Design review of a minibinder against a LytTR-type domain protein

The target is an HTH LytTR-type domain-containing protein from an unclassified Lysinibacillus.

Target sequence: MQVARMELGKVVVYMVDGDWFEIKETLQELENLLGEQFVRISKSAIVNIDSIKTVKASFNGTMELYLENGYEEVISRTYRKQFKERLGVK

Starting binder sequence: HMSEVEIILRKIRSYLEYFREVYKHADEEKKRLLKDAAEALRSASRFVRRVRREERGASEEERRRIRRELRRELDYLTIVFLIFRRRLKKQ

Co-folded model of the target and the binder:
Amino acid sequence: MQVARMELGKVVVYMVDGDWFEIKETLQELENLLGEQFVRISKSAIVNIDSIKTVKASFNGTMELYLENGYEEVISRTYRKQFKERLGVK
Amino acid sequence: HMSEVEIILRKIRSYLEYFREVYKHADEEKKRLLKDAAEALRSASRFVRRVRREERGASEEERRRIRRELRRELDYLTIVFLIFRRRLKKQ
Repeated sequence: MQVARMELGKVVVYMVDGDWFEIKETLQELENLLGEQFVRISKSAIVNIDSIKTVKASFNGTMELYLENGYEEVISRTYRKQFKERLGVK
Repeated sequence: HMSEVEIILRKIRSYLEYFREVYKHADEEKKRLLKDAAEALRSASRFVRRVRREERGASEEERRRIRRELRRELDYLTIVFLIFRRRLKKQ
């Protein structure tokens, strides 16, 4: 799994090979089930940290994550502290 | 009292030194990652140096905007460093 997104009221999981699945769990439930490499980056998305190719700063101070296979996600301002804490693996 | 610009430039230098040390013993896959990391840091350095030039003639309102931009850049640099450090450790 590279990313999970809230789309049209459902959580959709996108896989490394390009497959995708709708699931019944909420993003919060999914966040609790997933391993440490998965981090909540907004109210609408969870990403696999190990799939991130690069990061770019956006105009208003948001950050865009560019994933393998071309997925693009945005870290919301309120989730940056959590994101940085998860990246600071000790 | 060190300016925010100087703080950020010191962090960029420190991050580049970290990646330079890792590069000395890196395999080809890690060397490719390190080139991407270094380019991101060099691009940030060019941005911060440009902002430093703009600050010299800036009004108080412009200085407040510049400080906000610098804090965002520092946050960005921290995230870039942590992402690449994690990827290098996992290989």

All structures here are computed, and the effects on binding are estimates that no experiment has tested.

Step 1. Our calculations indicate that L82G/I83V/R86W, in the binder's third helix, strongly favors complex formation. W86 trades arginine's salt bridge with target D50 for a hydrogen bond, and its broad ring adds target E36 and L87 to the packing against Q37 and I49. V83 also reaches target L87, while G82 gives up most of leucine's contact. Binder R85 now hydrogen-bonds to the backbone of target L87 and G88, perhaps because glycine allows a closer approach. No replacement can be credited alone, and all three enter the running best.

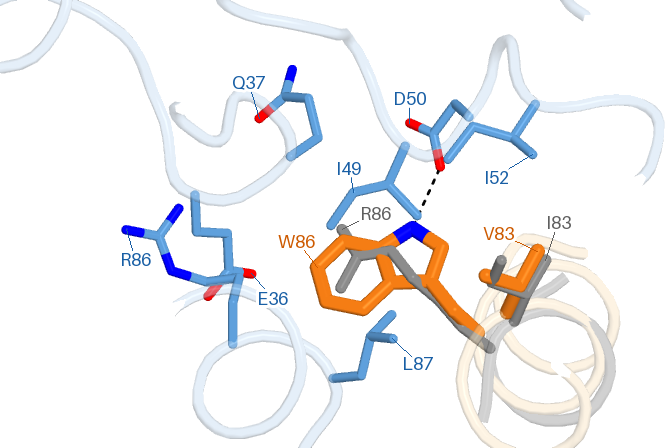
R86W and I83V beside target Q37, I49, D50, I52 and L87, with old side chains gray, new ones orange and target residues blue. Here and below, any dashes link polar atoms that lie close in one sampled model; the discussion ignores those that don't recur across predictions.

Step 2. For Y76V/F81R/R85F/K90R, predicted affinity is severely compromised. On the third helix, V76 exchanges target V55 for M63, R81 nearly loses phenylalanine's contact with target V89, and R90 forms salt bridges with target E36 and D50. F85 has no side-chain donor, so both hydrogen bonds to the target backbone disappear. That loss plausibly outweighs the new charge pairs, and the set is dropped.

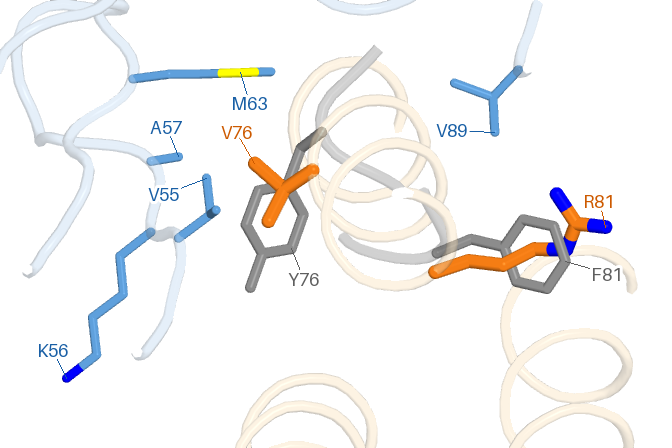
Y76V and F81R with target V55, K56, A57, M63 and V89.

Step 3. R72K/R85Y/R87H/K90L is predicted to weaken binding. H87 keeps a hydrogen bond to the backbone of target I52 but loses arginine's salt bridge with target E68. Y85 only grazes the target backbone that arginine bonded, and neither K72 nor L90 holds a lasting contact. The end of the third helix appears to need its long, charged side chains, so the running best stands.

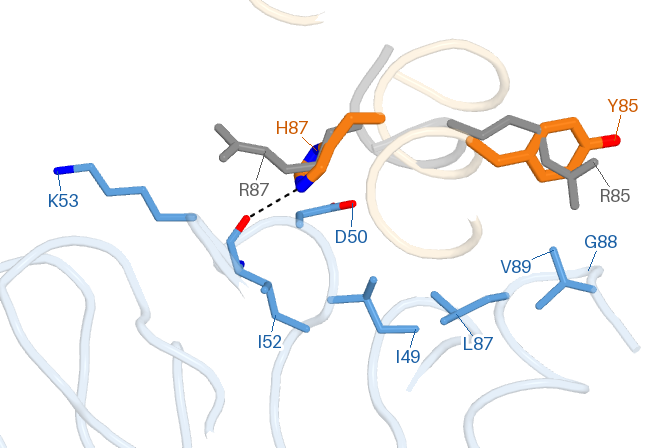
R87H and R85Y near target D50, I52, L87 and G88.

Step 4. With R85Q/R87S on the binder, modeled affinity decreases relative to the running best. Q85 merely brushes target G88 and V89, and S87 loses its hold on target I52 and E68 altogether. Both replacements are polar, but they are shorter than arginine and uncharged, which suggests that polarity alone is insufficient. Neither is kept.

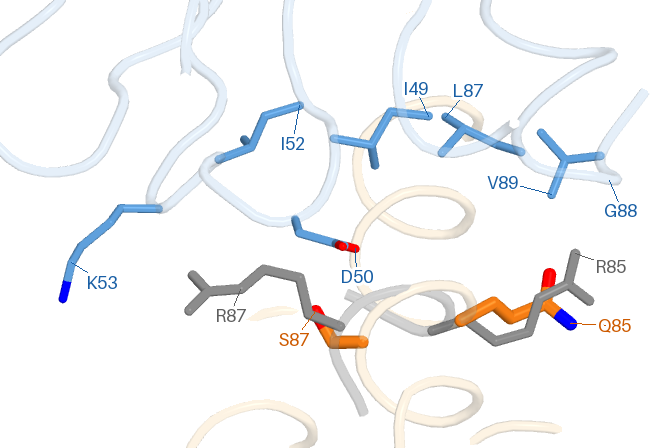
R87S and R85Q near target I52, K53, G88 and V89.

Step 5. We try R72V/F81V, and binding drops in the model. V72 rests on target G61, which arginine only skimmed, but V81 no longer reaches target V89. Binder R85, although unchanged, also loses both backbone hydrogen bonds. The F81 ring may help hold that target loop where R85 can engage it. The running best keeps R72 and F81.

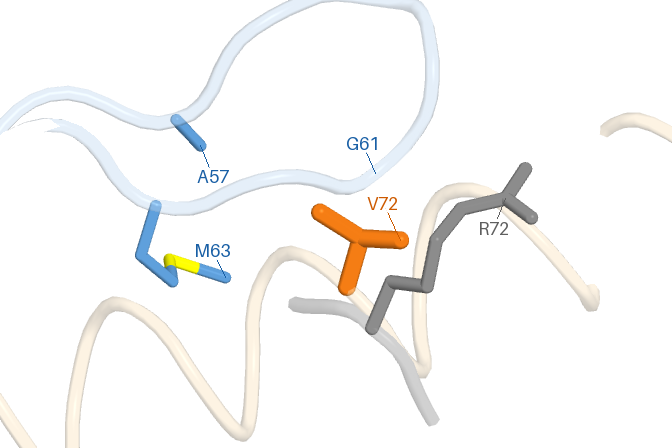
R72V beside target A57, G61 and M63.

Step 6. Y76E/V83T is likely a setback for binding. E76 lies against target V55, K56 and M63, placing a charge on a largely nonpolar patch without forming a salt bridge. T83 is about the size of valine, yet retains only target I52 and loses F83 and L87. Binder W86 also slips off target L87. Added polarity on this face of the helix is a reasonable explanation, and both replacements are discarded.

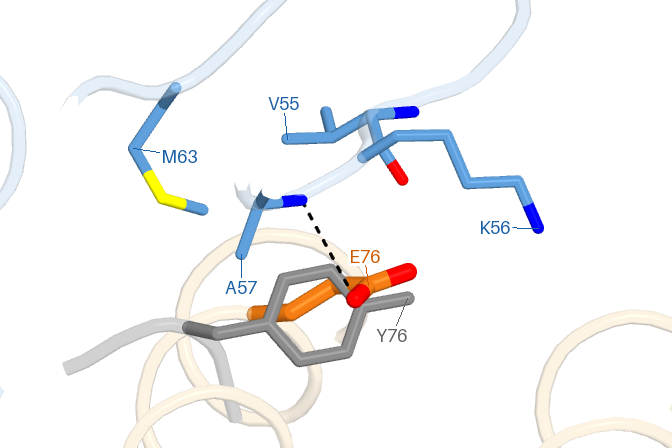
Y76E against target V55, K56, A57 and M63.

Step 7. According to our calculations, Y76V/T78I favors complex formation. V76 keeps tyrosine's contacts with the target strand at V55, K56 and A57 and adds M63, while neighboring binder V80 comes to rest on target V55. I78 meets target V89 as threonine did, now with a wholly nonpolar side chain. Y76V also appeared in step 2, so that decline probably came from its companions. The pair joins the running best, with their separate shares unknown.

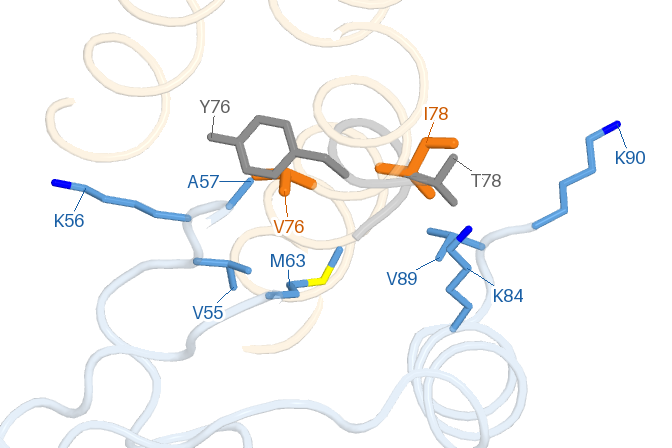
Y76V and T78I with target V55, K56, A57, M63 and V89.

Step 8. For V80G/G82P/W86Y, computed affinity is badly compromised. The model cannot place the binder reliably, so there are no new contacts to interpret. Previously, V80 lay on target V55 and W86 covered target E36, Q37 and I49. Proline lacks a backbone NH and tends to distort a helix, which makes P82 the main suspect, though it is not tested alone. The running best is unchanged.

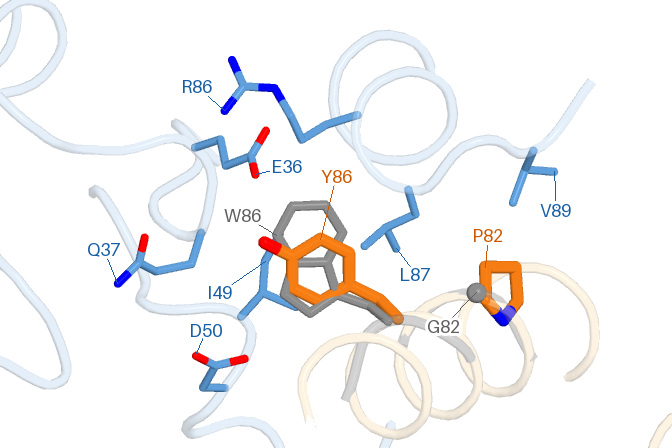
W86Y and G82P with target Q37, I49, D50, L87 and V89.

Step 9. F81I/R85Q/K90Q is expected to weaken binding greatly. I81 loses the faint contact with target V89, Q85 makes neither of arginine's backbone hydrogen bonds, and Q90 has only a marginal contact with target D50. Removing the positive charge beside that aspartate may add to the cost of losing R85. Nothing carries forward.

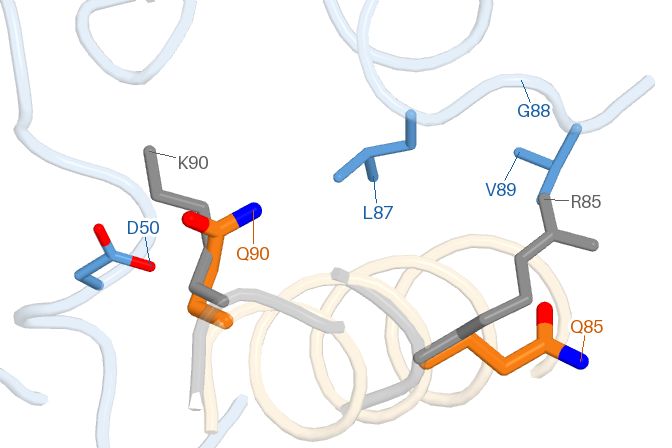
R85Q and K90Q near target D50, L87, G88 and V89.

Step 10. With I79E/R85K on the binder, predicted affinity falls far below the running best. No trustworthy arrangement of the complex emerges. I79 had been nestled among target V55, M63, F83 and K84, a mostly hydrophobic site where burying a carboxylate should be costly. K85 keeps the charge but lacks arginine's forked group of donors, and may contribute as well. Both are set aside.

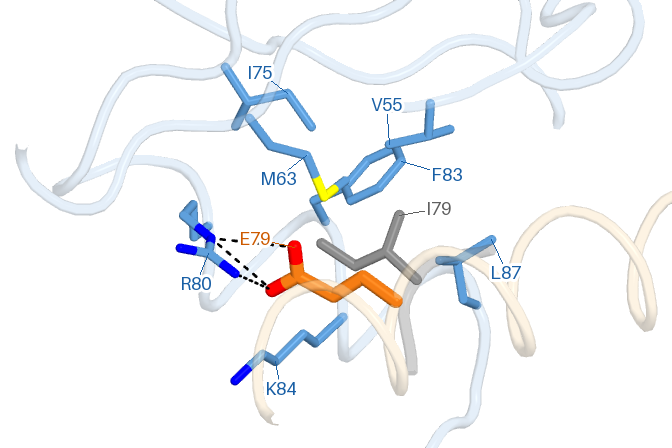
I79E among target V55, M63, F83, K84 and L87.

Step 11. We try K11R/V48A/R72F/V80G, and modeled binding rises. Where arginine met only target G61, F72 spreads across target A57, G61, T62, M63 and R80. A flat ring suits the exposed surface around a glycine and is the likeliest source of the gain, although no variant isolates it. G80 nearly lets go of target V55, R11 in the first helix grazes target K90, and A48 in the second makes no stable target contact. Binder D36 gains a salt bridge with target K53. All four replacements enter the running best.

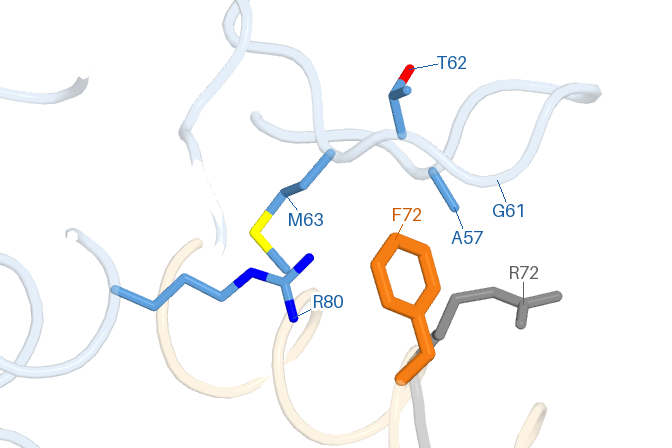
R72F against target A57, G61, T62, M63 and R80.

Step 12. G82L/W86F is likely a step backward for binding. F86 still covers target Q37, I49 and L87, but loses E36 and cannot hydrogen-bond to D50. The restored L82 contacts target K84 and L87, while binder I78 loses target V89 and K90. Leucine's bulk may push the target's tail away, so its own added contacts need not be a benefit. G82 and W86 stay.

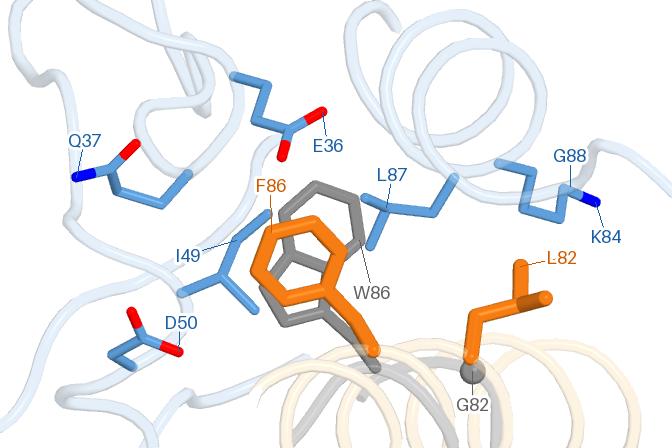
W86F and G82L with target Q37, I49, D50, K84 and L87.

Step 13. Our calculations indicate that D36R/F72Y/I79L/K90R disfavors complex formation. Y72 keeps the ring's packing and adds hydrogen bonds to the backbone of target S58, T62 and M63. R36, in the second helix, switches its salt bridge from target K53 to E68, and R90 keeps the one with target D50. L79 loses target V55 and R80, suggesting that isoleucine's branching fits better. The contacts do not settle which replacement is responsible, and none is kept.

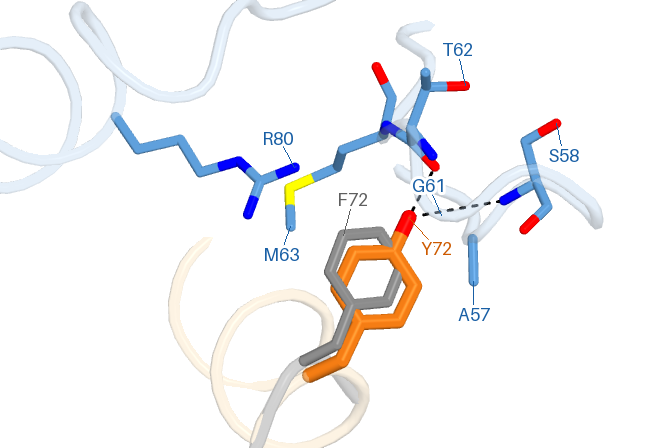
F72Y beside target S58, G61, T62, M63 and R80.

Step 14. For V76A/R85M, predicted affinity is heavily compromised. A76 retains target A57 and M63 but is too short to reach V55 and K56. M85 has length without hydrogen-bond donors and releases the target backbone. The salt bridge from binder D36 to target K53 also disappears. Losses at separate sites probably compound, and the running best stands.

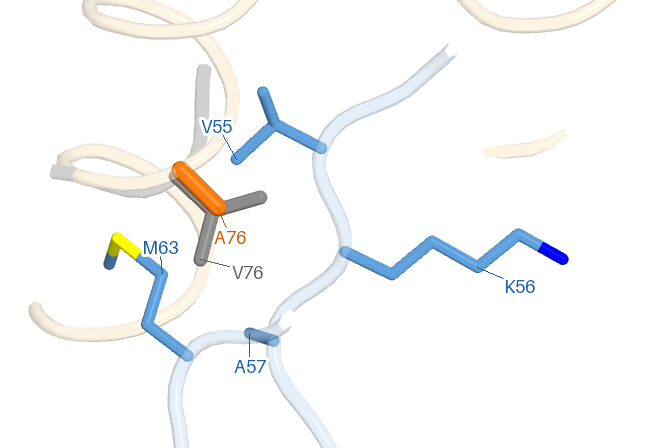
V76A facing target V55, K56, A57 and M63.

Step 15. R11E/F72M/I78M/R85E is predicted to weaken binding sharply. M72 keeps most of the ring's neighbors but misses target T62, and M78 only skims target V89. E11 and E85 make no sustained target contact. A carboxylate cannot donate the hydrogen bonds that R85 made, which again implicates that position, though looser packing could also matter. The set is dropped.

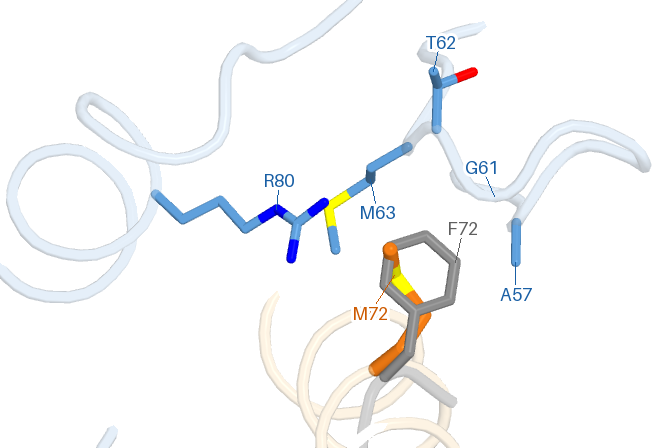
F72M against target A57, G61, T62, M63 and R80.

Step 16. With E73R/R85K/W86Y/R87Q on the binder, computed affinity decreases steeply relative to the running best. K85 only brushes target G88, so charge alone does not appear to replace arginine. Y86 retains target Q37 and I49 but loses E36, L87 and the D50 hydrogen bond. Q87 still bonds to the target backbone, at I49 and I52, but cannot form the E68 salt bridge. R73 loses a slight contact with target A57. None carries forward.

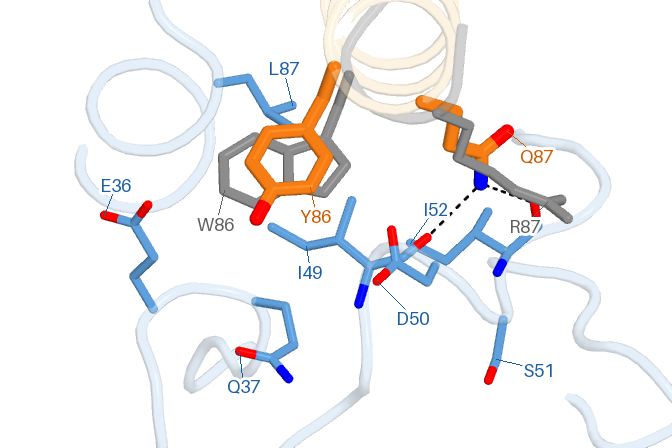
W86Y and R87Q near target Q37, I49, D50, I52 and L87.

Step 17. We try E60P/K90R, and binding holds about steady in the model. Binder position 60, early in the third helix, has no persistent target contact with either side chain. R90 preserves lysine's salt bridge to target D50, so either positive residue seems to serve, and K90R is an unlikely cause of the declines in steps 2 and 13. The running best is retained.

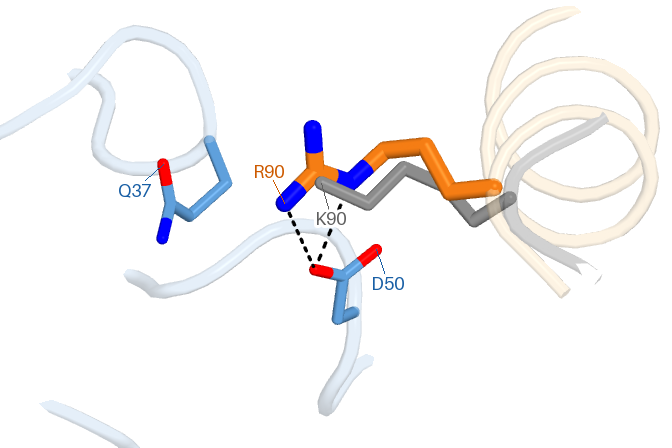
K90R beside target Q37 and D50.

The best design overall comes from step 11 and carries K11R/V48A/R72F/Y76V/T78I/V80G/L82G/I83V/R86W. It is predicted to bind far better than the starting design, and its interface is modeled with confidence.

Final binder sequence: HMSEVEIILRRIRSYLEYFREVYKHADEEKKRLLKDAAEALRSASRFARRVRREERGASEEERRRIRRELRFELDVLIIGFGVFRWRLKKQ

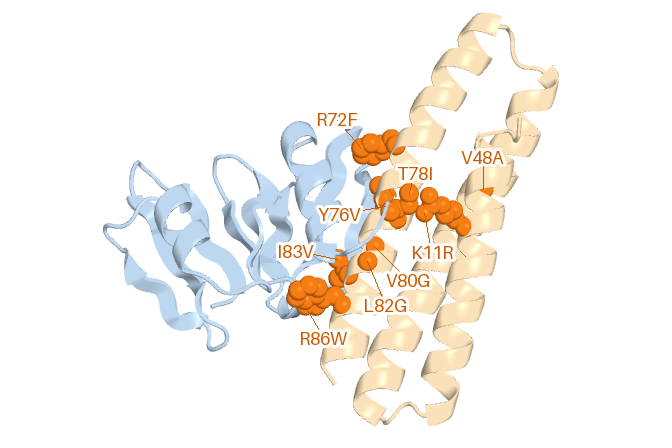
The whole final complex, with the target pale blue, the binder pale orange and side chains that differ from the start shown as orange spheres.

Against this target, the predictions favor a binder whose third helix presents a nonpolar face followed by a cluster of hydrogen-bond donors. The face uses phenylalanine at 72 over target G61 and M63, valine at 76 on the target's V55 to A57 strand, and isoleucine at 78 against target V89. Isoleucine at 79 sits among target V55, M63 and F83, and valine at 83 meets target I52 and L87. Glycine at 82 appears to leave useful room, and phenylalanine at 81 is worth keeping.

At the helix end, the predictions favor arginine at 85 for the backbone of target L87 and G88, and every variant that replaces it fares worse. They also favor tryptophan at 86 to cover target Q37 and I49 while bonding to D50, arginine at 87 for the target's I52 backbone and E68, and lysine or arginine at 90 beside target D50. Binder D36 and D75 add salt bridges to target K53 and K84.

The models argue against charged or polar side chains at binder positions 76, 79 and 83, alanine at 76, proline or leucine at 82, and smaller rings at 86. Because every replacement is tested alongside others, these preferences are inferences from combinations.